# A minibinder against a helical hairpin protein from Lactococcus raffinolactis

The starting design is a 71-residue minibinder that lays its second and third helices against its target, a helical hairpin domain-containing protein from Lactococcus raffinolactis. All structures and binding changes here are computed predictions, not laboratory observations.

Target sequence, possibly one domain of the protein: MSHDNQHLVLHKNQYISKLDQIIKDFEYLSLKGVSTGQQFSDLKKQFEKQVHETEKELSVLDEKISCLNKIISAIDGLSSDDLRKVETSEAILSDLKIDKSTKRGDLNKTIEEVKFERQVLNEQFHDIVEKYKTYQGVKENVRDRENDTIKNKEVKR

Starting design: MTLKEFRKRVIELGANKGGGISAKQFFEALSLALFVRKNKDEVDPEEVNLVRKIALFYLFKLLNEEEEEKQ

Computed backbone of the complex, before any changes:
Amino acid sequence: MSHDNQHLVLHKNQYISKLDQIIKDFEYLSLKGVSTGQQFSDLKKQFEKQVHETEKELSVLDEKISCLNKIISAIDGLSSDDLRKVETSEAILSDLKIDKSTKRGDLNKTIEEVKFERQVLNEQFHDIVEKYKTYQGVKENVRDRENDTIKNKEVKR
Amino acid sequence: MTLKEFRKRVIELGANKGGGISAKQFFEALSLALFVRKNKDEVDPEEVNLVRKIALFYLFKLLNEEEEEKQ
């Protein structure tokens, strides 16, 4: 077999291999219901919206936990031997409109419930972010394939 | 699809590169790429490369249309 025939076979196999990668990208996009630039943009917007909304919900839960910790600390401060700490704690509870008779155990249950809700939501957030990264990875793969085409040979059309 | 029909469709798809990508163009590019893979022994190396370039062009156009809208 001549060197020219081996060269032609090698190039064809390289082109087929690169075409297979492009087919996988087409099939991935088609599976996600994307066959136009508008549909690609719409799907990206849906991911961005889900990420943003979940981040906002996590922030709300973090604020609740912070507030509950402040209340628990103030309730604990009511039992201090330091009269200044007792007065400071009473002022905090008054400002937050929390009854001094509130049981620490009830607050502990509430904070643990909010922490569990946050844990579940944070796991959902990580799932959404990973799906978004996979979606964005298609764009990077296609750009890498285009750069390989320019490097190896000029595009003639 | 026959090889003659395949070649005609490749030329037609390559000539219609203007504007944004339509669903018809997306699935046409995929269909021609699948034909090449299934019939690789009957398709010339230059035709394989041409279909690859056309398909890559439509993927690139689809994915980058979003960037133009942001500007």

Target residues are always marked as such, and all others belong to the binder. Helix 2 covers a hydrophobic strip formed by target L19, I23 and F26, with a salt bridge from R37 to target D20 beside it. Helix 3 runs from target K12 and Y15, past target I22 and V142, to target F40 and K139. Each variant is made from the best design so far and compared with it.

## Helix 2 and the ends of helix 3

In S22L+F26L+E67P+E69H, the replaced F26 rests against target F26, L29 and S35, and E67 pairs with target K139. S22 only grazes target S35 and T36, as E69 does target Q38. The binder bearing these replacements is predicted to stick less well than the starting design, which is retained. L26 no longer reaches target L29, and P67 trades the salt bridge for contact with target Q38. Reduced packing or a proline in the helix could be responsible.

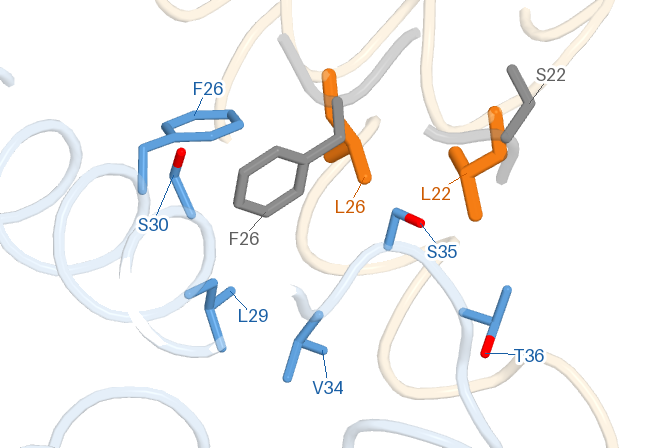
F26L and S22L near target F26, L29, S35 and T36, with old side chains gray, new ones orange and target residues blue. Only one of the repeated predictions is pictured each time, with dashes for its possible hydrogen bonds; a bond that most other predictions lack is treated as absent in the text.

K70Q replaces a lysine lying near the like charge of target K44. This variant is expected to show binding on par with the starting design, and it is not kept. Q70 has no lasting target contact, so any repulsion at this end of the chain probably costs little.

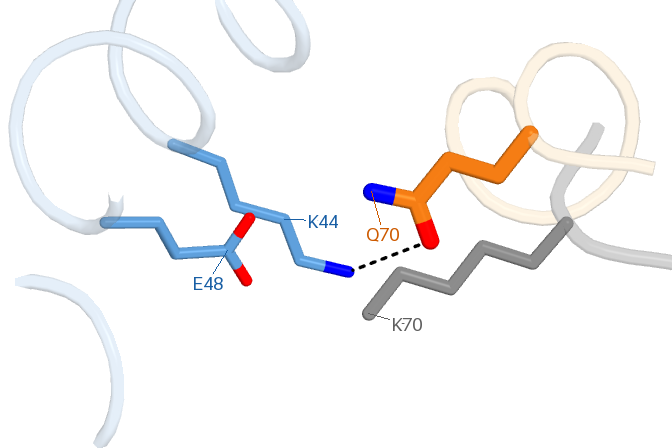
K70Q with target K44 and E48.

N49S shortens a helix 3 residue that leans on target Y15. Carrying it, the binder is expected to bind like the starting design, so N49 stays. Serine still touches the tyrosine, which suggests that the amide is dispensable.

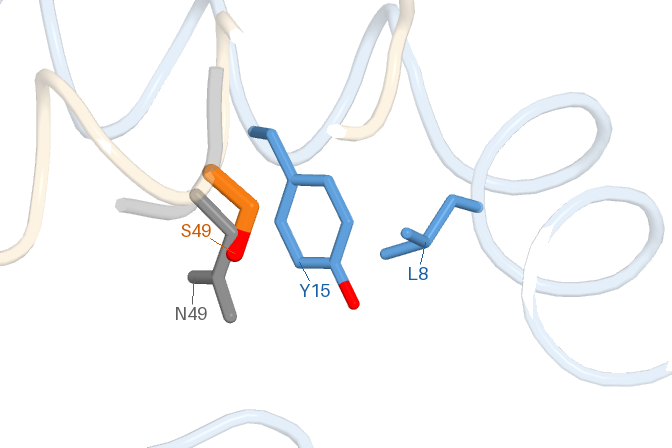
N49S with target L8 and Y15.

A33I enlarges a helix 2 alanine seated on target L19 and I23. With it applied, predicted binding is reduced, and A33 is retained. I33 keeps both contacts and adds target F26, so the contacts alone do not explain the loss. A branched side chain may fit poorly where the helices approach closely.

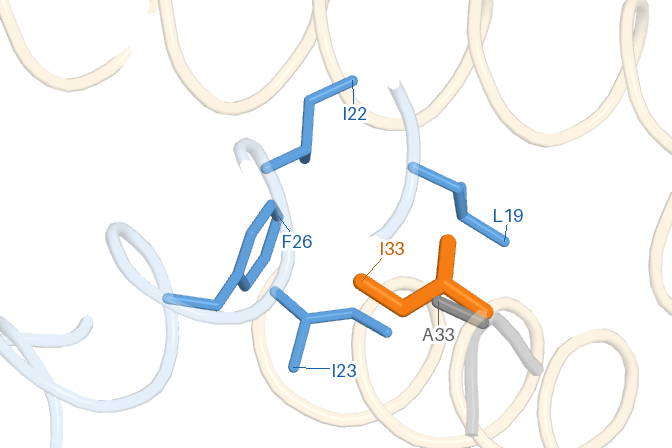
A33I among target L19, I22, I23 and F26.

E67R reverses the charge of a glutamate paired with target K139. Here modelled binding stays about where it was, and the design is unchanged. R67 finds no steady partner. The lost salt bridge seems expendable, perhaps because E66 also pairs with target K139.

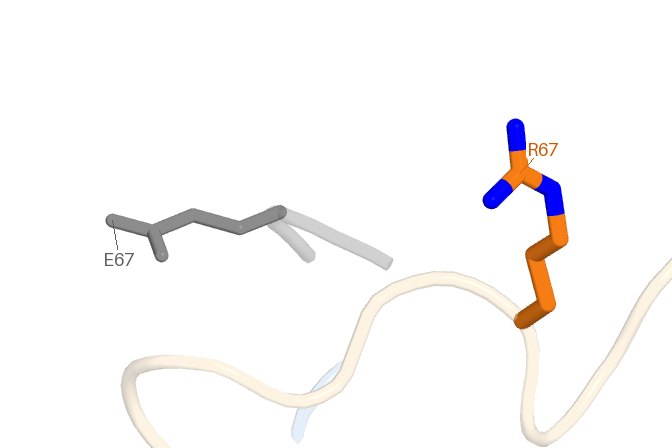
E67R, with the old binder laid onto the new pose.

## The central face and its flanks

K17Q+R37H+L50M+L62K replaces R37, which meets target D20 and I23, and L62, which lies against target S35, T36 and F40. K17 and L50 have no steady target contacts. The resulting binder is predicted to stick far less well than the starting design and is dropped. It cannot be placed reliably on the target. Losing the salt bridge and putting a charge beside target F40 are both plausible causes.

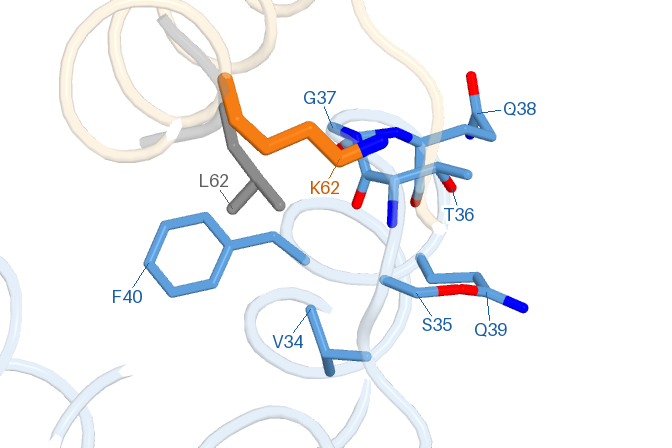
L62K near target S35, T36 and F40, with the variant laid onto the earlier design's pose.

G14Y+I21H+R37N+L56R also replaces the partner of target D20, along with L56, which touches target I22, R145 and E146. I21 skims target G37, and G14 has no regular contact. The variant is predicted to show weaker binding than the starting design and is set aside. R56 pairs with target E146 but leaves target I22 and R145, H21 meets target T36, and N37 retains only target I23. The new salt bridge may not repay the losses, though no replacement is tested alone.

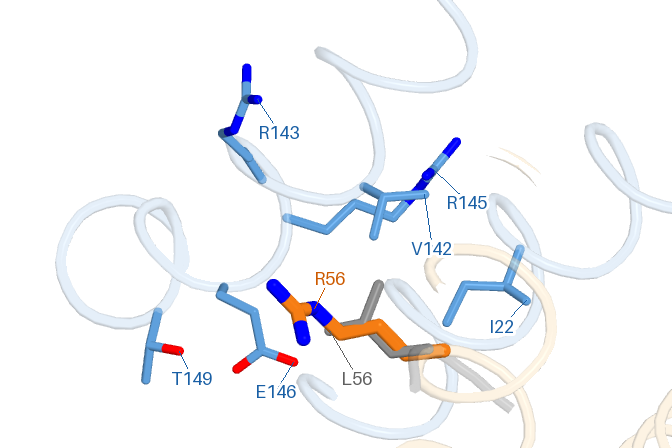
L56R with target I22, R145 and E146.

F27V+L30I+L34K+I54V alters helix 2 where F27 touches target S35, L30 target F26, and L34 target I23; I54 has no steady partner. Carrying this set, the binder is computed to bind far worse, so the starting design stands. V27 loses its contact, while I30 and K34 keep theirs and K34 even pairs with target E27. These contacts hardly explain so large a drop. The added beta-branched residues may weaken the helices, or lysine may cover the hydrophobic strip poorly.

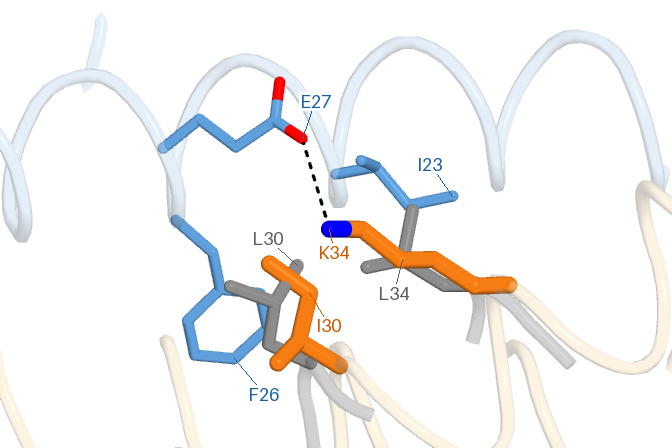
L30I and L34K with target I23, F26 and E27.

L34F+L59W+E66D+E69D enlarges L34, on target I23, and L59, between target F26 and V142. It also shortens E66, which meets target S41 and K139, and E69, which grazes target Q38. With these applied, predicted binding is much reduced, and the variant is discarded. No dependable bound arrangement emerges. Crowding by the aromatic rings is one possible cause, and the shorter reach of D66 is another.

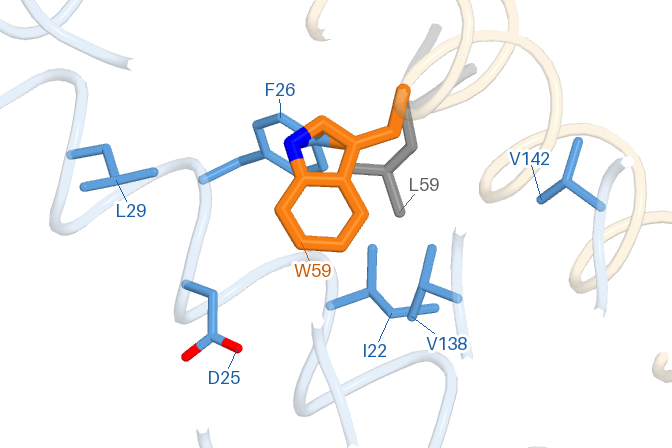
L59W among target I22, F26, L29, V138 and V142.

A29S adds a hydroxyl to a helix 2 residue facing target F26. Predicted binding stays at about the starting level, and A29 remains. Serine touches the same ring, probably because it is small enough for the same space.

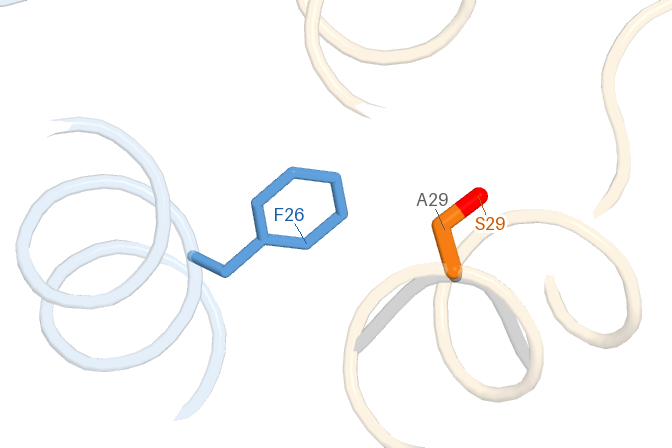
A29S beside target F26.

A33E+L34M+V48I+L63N changes A33 and L34 on the strip at target L19 and I23, V48 against target K12, Y15 and I16, and L63 against target F40, V138, K139 and V142. The binder bearing them is expected to stick far less well than the starting design and is not kept. Its position on the target is uncertain. E33 and N63 would bring charged or polar groups into largely hydrophobic sites, a likely penalty that cannot be separated from the other replacements.

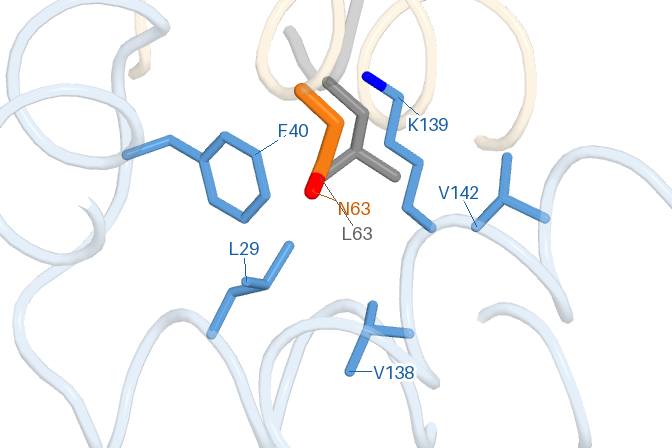
L63N near target F40, V138, K139 and V142, with the variant laid onto the earlier design's pose.

V43S+L56I+E66I+E69R replaces V43, whose backbone hydrogen-bonds to target K12, and L56, next to target I22, R145 and E146. It also removes the negative charges of E66, paired with target K139, and E69, near target Q38. This variant is predicted to show far weaker binding than the starting design and is dropped. Without a trustworthy model of the complex the cause is unclear, though a less acidic tail may be a poor match for target K44 and K139.

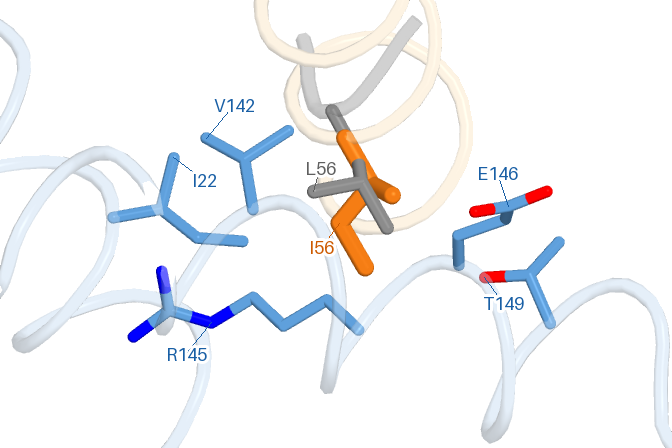
L56I with target I22, V142, R145 and E146.

L34G removes a side chain that covers target I23. Carrying this replacement alone, the binder is predicted to bind far worse, so L34 stays. The variant settles into no reliable position. Glycine both removes hydrophobic surface and tends to loosen a helix, and either effect could matter.

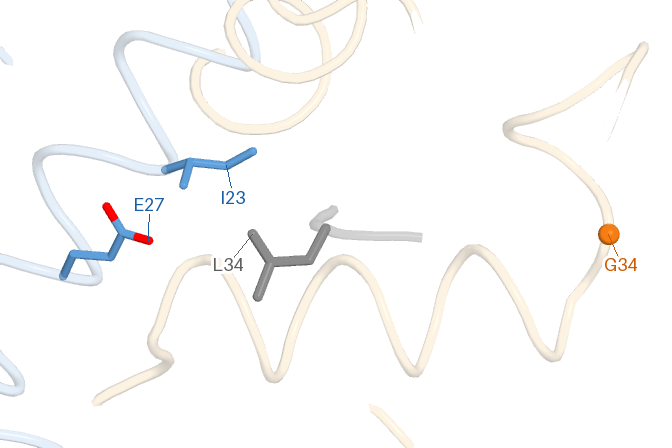
L34G near target I23 and E27, with the variant laid onto the earlier design's pose.

L56N puts a small amide in place of the leucine touching target I22, R145 and E146. With it applied, predicted binding is enhanced, and this variant becomes the best design so far. N56 still rests on target I22 and R145, and it now hydrogen-bonds to target R145 and the backbone of target V142. This partly polar site seems to suit a side chain that supplies hydrogen bonds while keeping the packing, which the earlier arginine largely gives up.

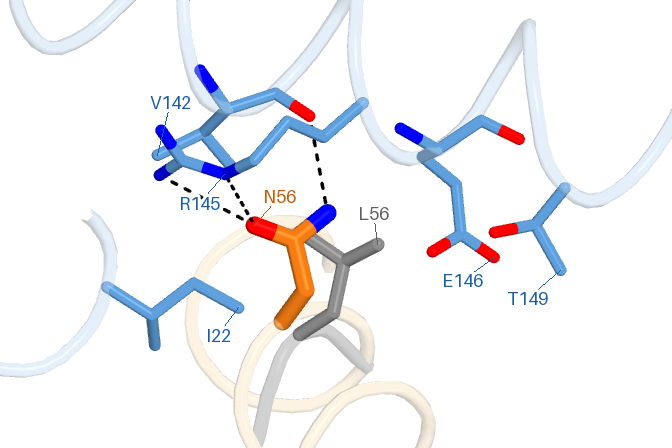
L56N with target I22, V142, R145 and E146.

## Helices 2 and 3 and their connecting loop

F27Y, made on the L56N design, adds a hydroxyl to the ring touching target S35. Modelled binding stays roughly where it was, and F27 is retained. Y27 keeps that contact and hydrogen-bonds to target S30. At the rim, such a bond may do little more than replace one to water.

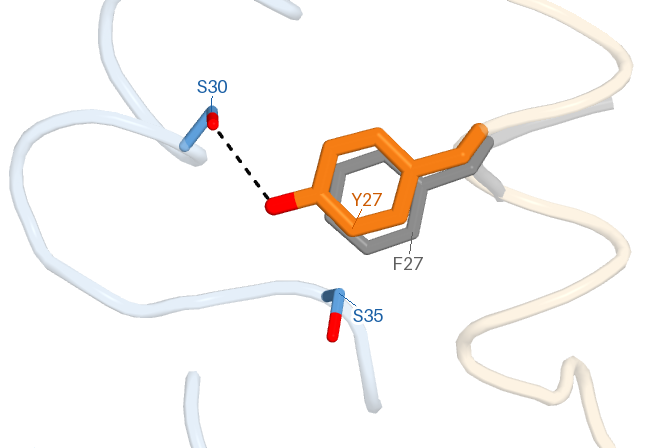
F27Y with target S30 and S35.

D44S replaces a loop aspartate that has no lasting target contact. The binder bearing it is predicted to stick about as well as the L56N design, which remains the best design so far. S44 merely brushes target K12, probably too lightly to matter.

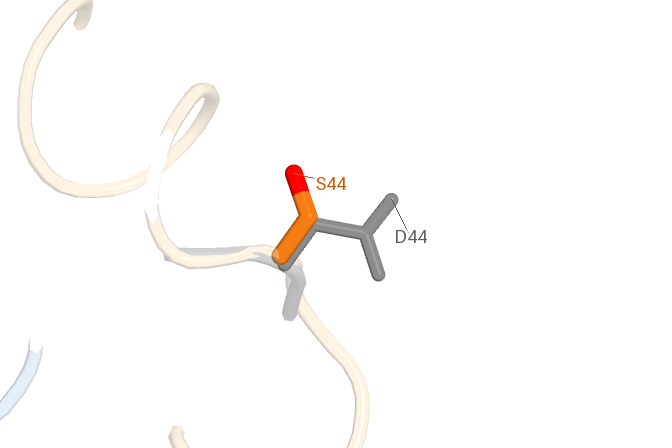
D44S in the binder's loop.

L30F+K40P+F60V+N64D changes L30 on target F26, K40 with its backbone hydrogen bond to target K12, and F60, now against target R143 and E146. N64 has no steady partner. The variant is predicted to show stronger binding than the L56N design, and all its replacements are carried forward. F30 spans target F26 and E27, P40 preserves the backbone bond, V60 meets target V142 and E146, and D64 forms a salt bridge with target R143. Elsewhere, K17 reaches target I150, while N56 loses its bond to target V142. Broader aromatic packing, a stiffer loop and the new charge pair may each contribute, but their shares are unknown.

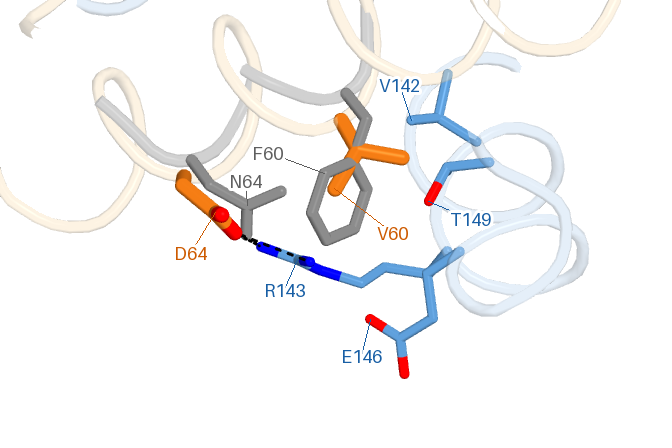
F60V and N64D with target V142, R143 and E146.

P45V replaces the proline at the start of helix 3, which now touches target L8 and K12. Carrying it, the binder is expected to bind like the best design so far, so P45 stays. V45 keeps target K12 and exchanges target L8 for target H11 and Y15, apparently an even trade.

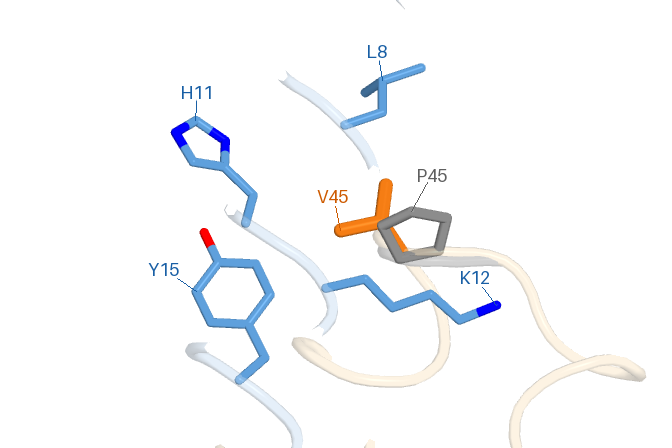
P45V with target L8, H11, K12 and Y15.

## The whole interface

The best design overall carries L30F+K40P+L56N+F60V+N64D. It is predicted to bind far better than the starting design, and its interface is modelled with confidence. K17, L50, K53, I54 and F57, although unchanged, now engage the target loop around I150.

Final design: MTLKEFRKRVIELGANKGGGISAKQFFEAFSLALFVRKNPDEVDPEEVNLVRKIANFYLVKLLDEEEEEKQ

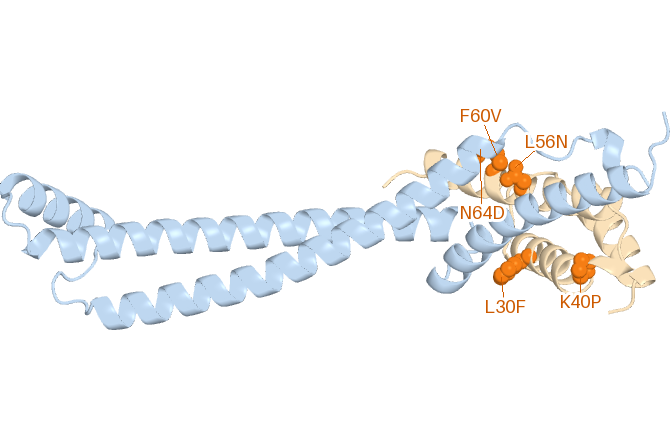
The final complex, with the target pale blue, the binder pale orange and side chains that differ from the start as orange spheres.

The predictions favor hydrophobic cover for target L19, I23 and F26, with a small residue at binder position 33 and leucine at 34. Along helix 3, the best design keeps L59, L62 and L63 against target F26, F40 and V142, though these leucines are only ever replaced in combinations. At position 56, the predictions favor a compact polar side chain that both packs and hydrogen-bonds near target R145. They favor F30, P40, V60 and D64 as a group, and the resulting design matches charges by setting R37 against target D20 and acidic residues against target K139 and R143.

Binder positions 27, 29, 44, 45, 49, 67 and 70 accept the single replacements tried with little predicted change. The clearest things to avoid are isoleucine at 33 and glycine at 34. Less directly, the predictions also argue against removing R37, enlarging L59, or putting charged or polar side chains at 33, 62 and 63.